The target is the flagellar secretion chaperone FliSB from Pseudomonas aeruginosa: MYAMKAMKQYQQVSIEAQVSDANPHRLIQLLMQGGLERLAQARGAMEREQIPEKGILIGKAIGIIGGLREALDSERGGELAGNLDRLYEYMIARLVEANTSNDTSLLDEVSALLLEVKSGWDGISH

The starting binder is a 125-residue nanobody (VHH): QVQLVESGGGLVQAGGSLRLSCAASGFTSPGGILAWFRRAPGKEREFVAAIRWILGTTYYADSVKGRFTISRDHAKNTVSLQMNSLRPEDTAVYYCAAAERARGDTIGDSEYYYWGQGTRVTVSA

The site considered here is a helical surface of the target between E79 and V117. It combines hydrophobic residues, such as L84, L87, Y90, A112 and L113, with polar and charged ones, such as N83, R86, E109 and E116. Both chains are numbered sequentially, without an antibody numbering scheme.

Every structure and outcome below is computed rather than measured. Each design is compared with the baseline, the best design up to that point. The first baseline is the starting nanobody, which cannot be placed reliably on the target.

## Design 1: L55W

L55W enlarges a CDR2 leucine whose contacts are undefined at this stage. Predicted affinity decreases, and the mutation is dropped. The variant also lacks a reliable pose, so no contact explains the result.

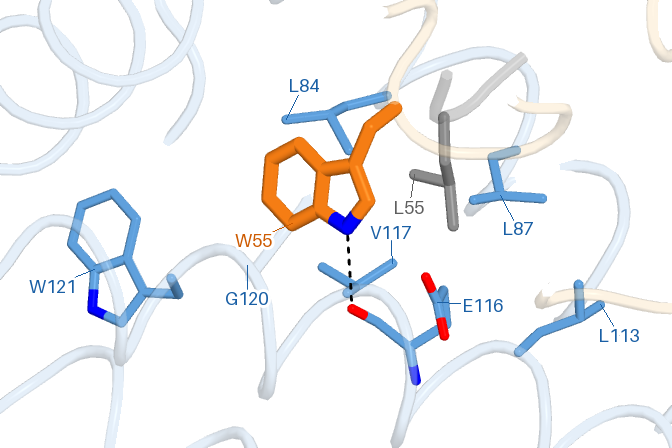
L55W near target L84, L87, E116 and V117, with the old side chain in gray, the new one in orange and target residues in blue. Dashes in these pictures mark polar contacts in a single prediction; the text goes by what most predictions agree on, which may be fewer bonds.

## Design 2: G104F

G104F adds an aromatic ring at a CDR3 glycine with no assignable target partners. Predicted affinity is essentially unchanged, and the start remains the baseline. The phenylalanine alone does not settle the nanobody into a dependable pose.

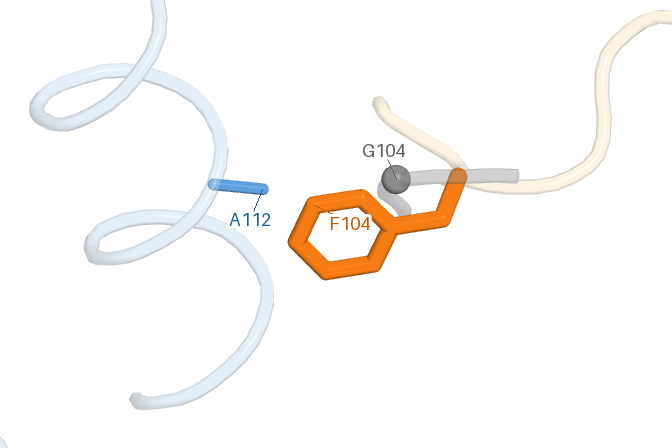
G104F beside target A112.

## Design 3: G31S

In CDR1, G31S gives a small polar side chain to another glycine whose contacts are unknown. The result is a decrease in predicted affinity, so the mutation is discarded. Placement remains too uncertain for a structural explanation.

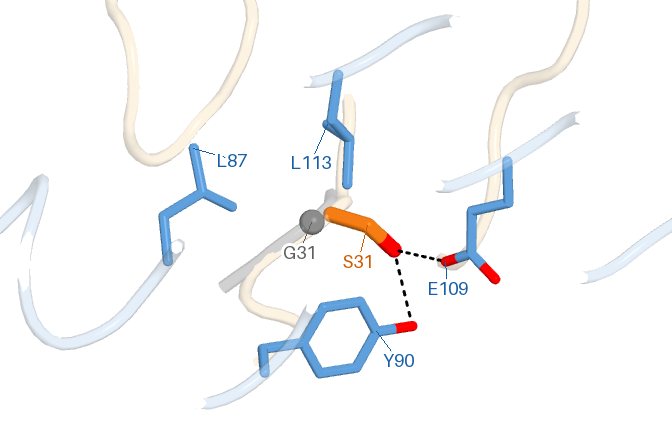
G31S with target L87, Y90, E109 and L113.

## Design 4: R103H/G104F

R103H/G104F changes adjacent CDR3 residues, neither of which has defined contacts in the baseline. Predicted affinity increases, and both mutations are carried forward.

The nanobody now has a definite pose, in which its F104 rests against target S111 and A112, while its H103 only grazes A112. Since G104F alone made no clear difference, replacing the arginine appears to matter, perhaps by letting the ring settle against the helix. R103H is not tested alone, so its separate effect is unknown.

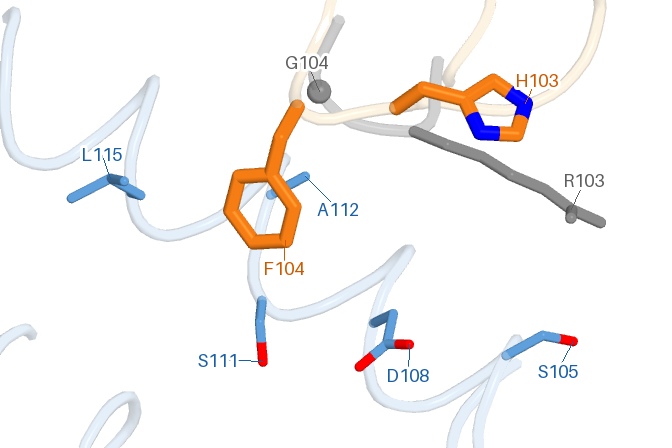
R103H/G104F with target S105, D108, S111, A112 and L115.

## Design 5: E100Y/A102G

E100Y/A102G alters CDR3 where binder E100 lightly brushes target Y90 and binder A102 sits against target L113. Predicted affinity decreases sharply, and neither mutation is kept.

The pose becomes unreliable again. Glycine may remove useful packing and loosen the loop, or tyrosine may crowd the interface, but the effects cannot be separated.

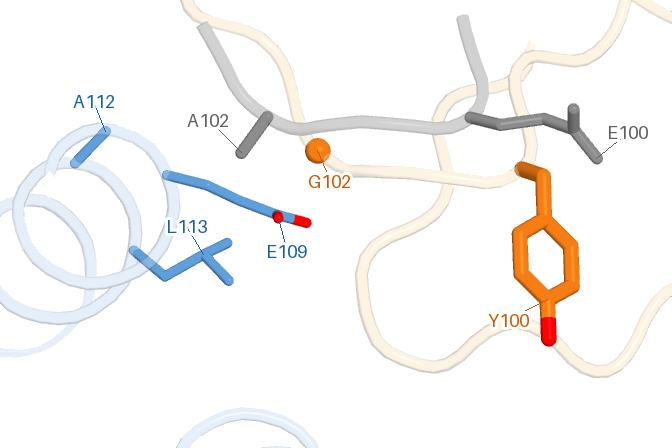
E100Y/A102G with target E109, A112 and L113.

## Design 6: D109E

D109E lengthens an acidic residue in the binder's CDR3 that has no persistent contact with the target. Predicted affinity increases, making this the baseline. The glutamate finds no lasting target partner either, so the contacts leave the gain unexplained.

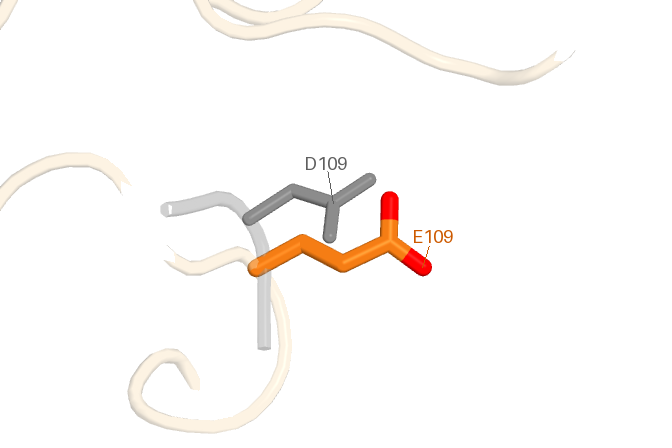
The binder mutation D109E, with no target residue near enough to be drawn.

## Design 7: L55H

L55H replaces the CDR2 leucine, which now nestles among target L84, L87, E116 and V117. A large decrease in predicted affinity follows, and leucine stays.

With histidine, the nanobody can no longer be positioned with confidence. A polar ring is probably a poor match for this mostly hydrophobic patch. Together with the earlier tryptophan result, this suggests that shape matters as well as hydrophobicity.

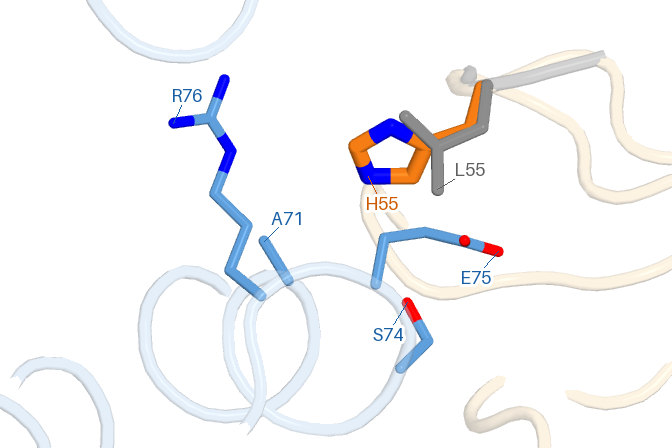
L55H, with the old binder laid onto the new pose, near target A71, S74, E75 and R76.

## Design 8: G31A

G31A adds a methyl group to the CDR1 glycine, which makes only glancing contact with target L87, Y90 and L113. Predicted affinity increases, and the alanine joins the baseline.

Binder A31 packs against target Y90 and L113, and the backbone of binder A102 gains a hydrogen bond to target E109. The methyl plausibly fills a small nonpolar gap. Serine's hydroxyl may suit that gap less well, although G31S was tested on a different baseline.

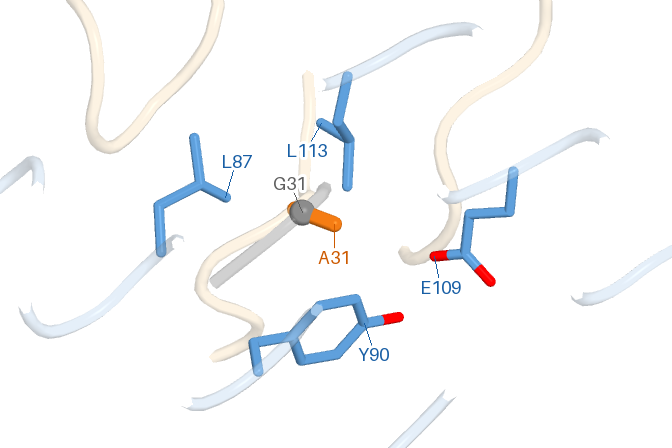
G31A among target L87, Y90, E109 and L113.

## Design 9: A102W

A102W puts a bulky ring in place of the CDR3 alanine that contacts target L113 and hydrogen-bonds through its backbone to target E109. Predicted affinity decreases greatly, so alanine is retained.

The tryptophan spreads over target E109, A112 and L113, but the backbone bond disappears, as does the hydrogen bond from binder T57 to target E116. New CDR1 contacts with target R86 and L87 do not compensate. The ring seems too large to fit without disturbing the surrounding interface.

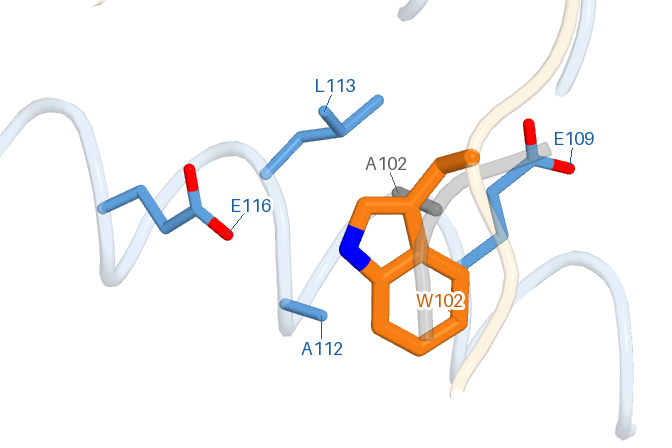
A102W with target E109, A112, L113 and E116.

## Design 10: S29Y

S29Y enlarges a CDR1 serine that just reaches target Y90. Predicted affinity decreases steeply, and the baseline stands.

The tyrosine makes no stable target contact, and the pose shifts. Binder T28 and P30 engage target R86, but hydrogen bonds are lost from binder Y59 to target E116 and from binder A102 to target E109. Accommodating the ring may pull the other loops out of register.

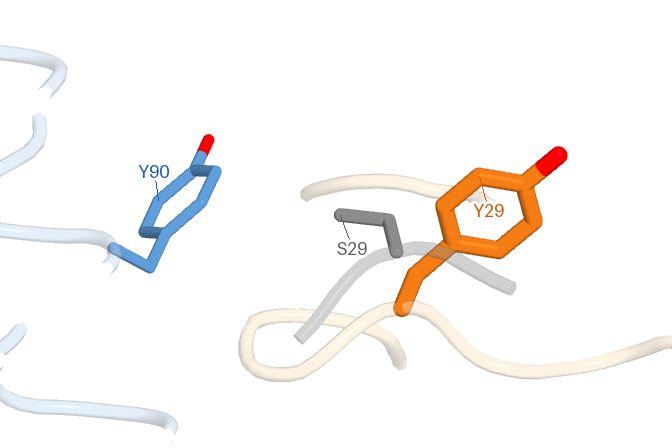
S29Y beside target Y90.

## Design 11: L55M/Y59N

L55M/Y59N changes two CDR2 residues: the leucine lying against target L84, L87, E116 and V117, and a tyrosine that hydrogen-bonds to target E116. The pair brings a large decrease in predicted affinity and is set aside.

Methionine keeps much of the packing but misses target L84, while the shorter asparagine has no regular partner. Binder R52 and T57 also lose contacts with target E116. Poorer hydrophobic fit and a weaker polar network are both plausible causes, and neither mutation can be singled out.

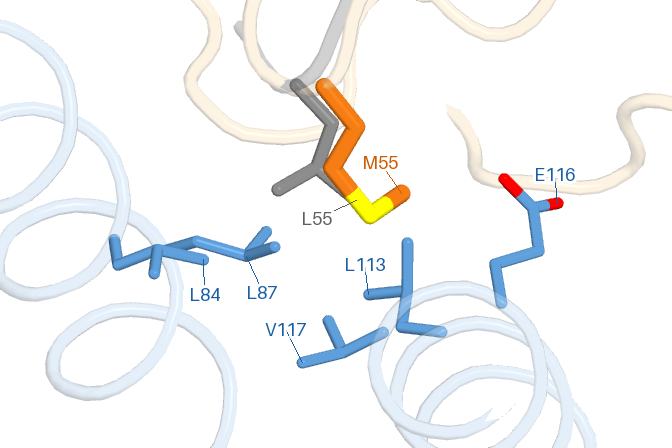
L55M with target L84, L87, L113, E116 and V117.

## Design 12: I54L

I54L moves the side-chain branch of a CDR2 residue that lies against target N83 and hydrogen-bonds to it through the backbone. Predicted affinity increases, and the mutation is adopted.

Leucine preserves these interactions and also reaches target R86. Branching farther from the backbone probably lets it meet the aliphatic part of the arginine.

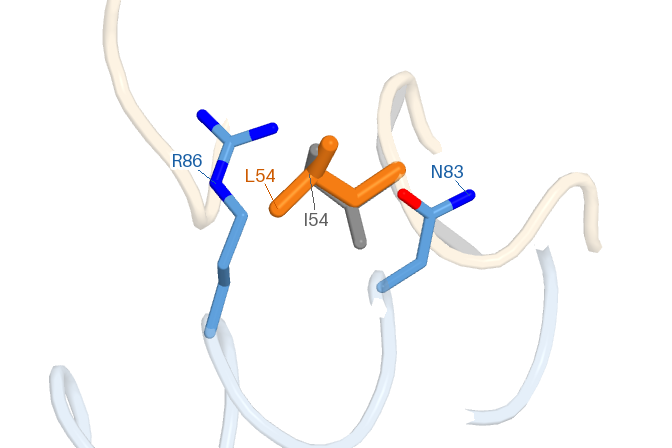
I54L beside target N83 and R86.

## Design 13: L54A

L54A trims the leucine that now spans target N83 and R86. Predicted affinity probably decreases, and leucine remains in the baseline.

Alanine keeps the backbone hydrogen bond to target N83 but loses the packing against both residues. Farther away, binder R101 loses a hydrogen bond to target S105. Though uncertain, the result is consistent with a useful role for the longer side chain.

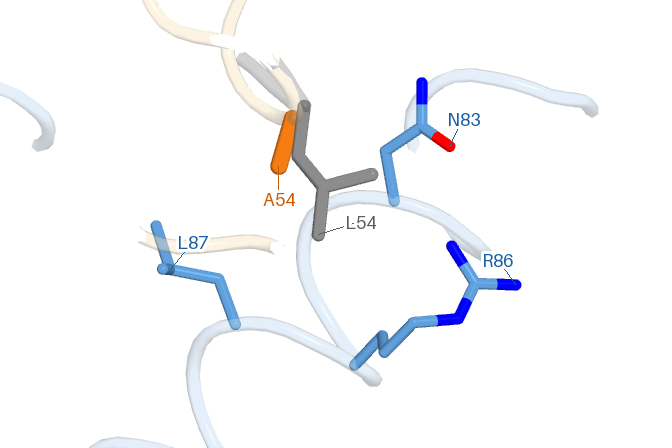
L54A with target N83, R86 and L87.

## Design 14: T57K

T57K introduces a positive charge at a CDR2 threonine that both touches and hydrogen-bonds to target E116. Predicted affinity holds about level, so the baseline keeps threonine.

Lysine still lies against target E116, but forms neither a hydrogen bond nor a salt bridge. Gains elsewhere, including a hydrogen bond from binder H74 to target E79, may offset the losses. Placing opposite charges close together does not guarantee a benefit.

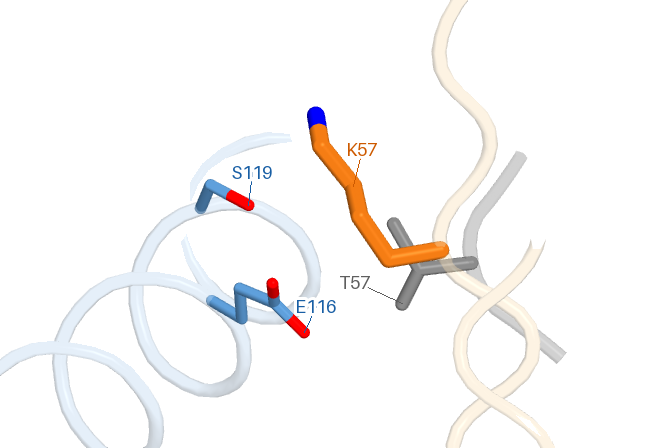
T57K near target E116 and S119.

## Design 15: R101F

R101F replaces a CDR3 arginine that forms a salt bridge with target E109 and hydrogen-bonds to target S105, while lying near the like charge of target R94. Predicted affinity decreases markedly, and the mutation is rejected.

Phenylalanine contacts target E109, A112 and L113 but cannot supply the polar interactions. Binder A102 also loses its backbone bond and its packing. The arginine's interactions apparently outweigh any repulsion from target R94.

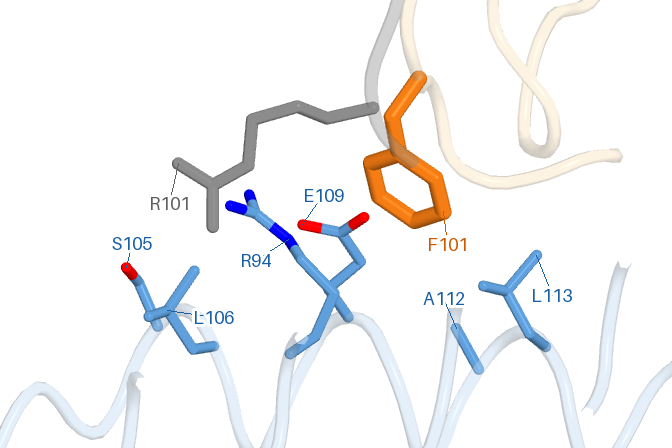
R101F with target R94, S105, E109, A112 and L113.

## Design 16: F104R

F104R substitutes a flexible, charged side chain for the CDR3 ring that covers target D108, S111, A112 and L115. Predicted affinity decreases, leaving phenylalanine in place.

The arginine merely skims target S111 and A112 and makes no salt bridge with target D108. This stretch of helix appears to favor a broad nonpolar surface over a complementary charge.

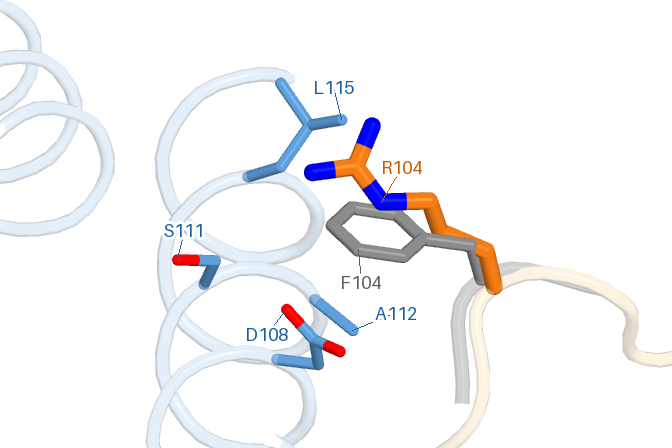
F104R with target D108, S111, A112 and L115.

## Design 17: R101V

R101V places a short, branched residue where the binder's arginine bonds to target S105 and E109. Predicted affinity decreases by a wide margin, and the baseline is unchanged.

Valine still touches target E109, but the salt bridge and hydrogen bonds are gone, along with the backbone bond of binder A102 and some packing by binder F104. Since both a large and a small hydrophobic replacement fare poorly, arginine's charge and hydrogen bonding are the likely requirement.

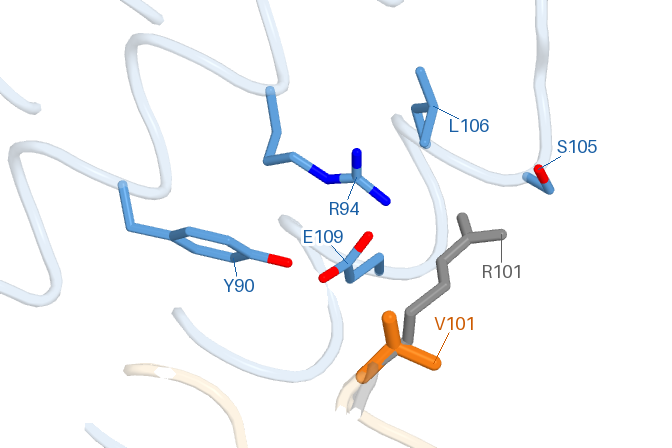
R101V with target Y90, R94, S105, L106 and E109.

## The assembled interface

The best design of the series carries G31A/I54L/R103H/G104F/D109E: QVQLVESGGGLVQAGGSLRLSCAASGFTSPAGILAWFRRAPGKEREFVAAIRWLLGTTYYADSVKGRFTISRDHAKNTVSLQMNSLRPEDTAVYYCAAAERAHFDTIGESEYYYWGQGTRVTVSA

Its predicted affinity is far higher than that of the start, and its interface is modelled with confidence.

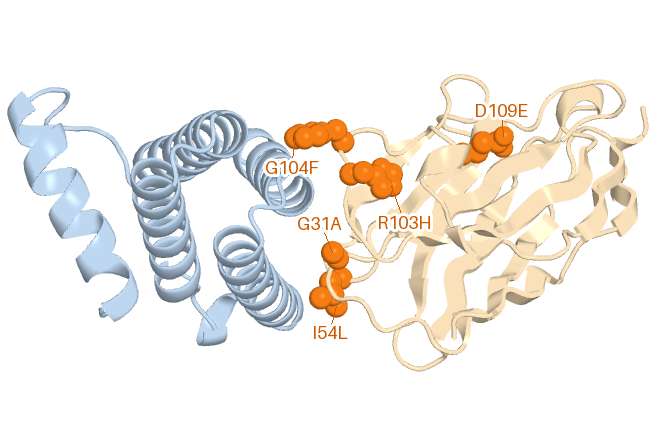
The whole final complex, with the target in pale blue, the binder in pale orange and side chains that differ from the start as orange spheres.

The predictions favor a binder that combines closely fitted nonpolar side chains with polar partners for the target's E109 and E116. In CDR1, P30 and a small alanine at 31 meet target Y90, with the alanine also reaching L113. In CDR2, leucine is preferred both at 54, against target N83 and R86, and at 55, against the patch formed by target L84, L87 and V117. Binder R52, T57 and Y59 surround target E116 with a salt bridge and hydrogen bonds, although position 57 tolerates lysine.

In CDR3, the predictions favor arginine at 101 for target S105 and E109, a compact alanine at 102 against target L113, and phenylalanine at 104 across target D108, S111, A112 and L115. Binder H103, in combination with F104, and binder E109 are also favored, although direct contacts do not explain why.

The changes to avoid, by the same predictions, are bulky rings at binder positions 29 and 102, large or polar rings at 55, hydrophobic replacements at 101, arginine at 104 and probably truncation at 54. In this series, new packing does not make up for disrupting the polar interactions with target E109.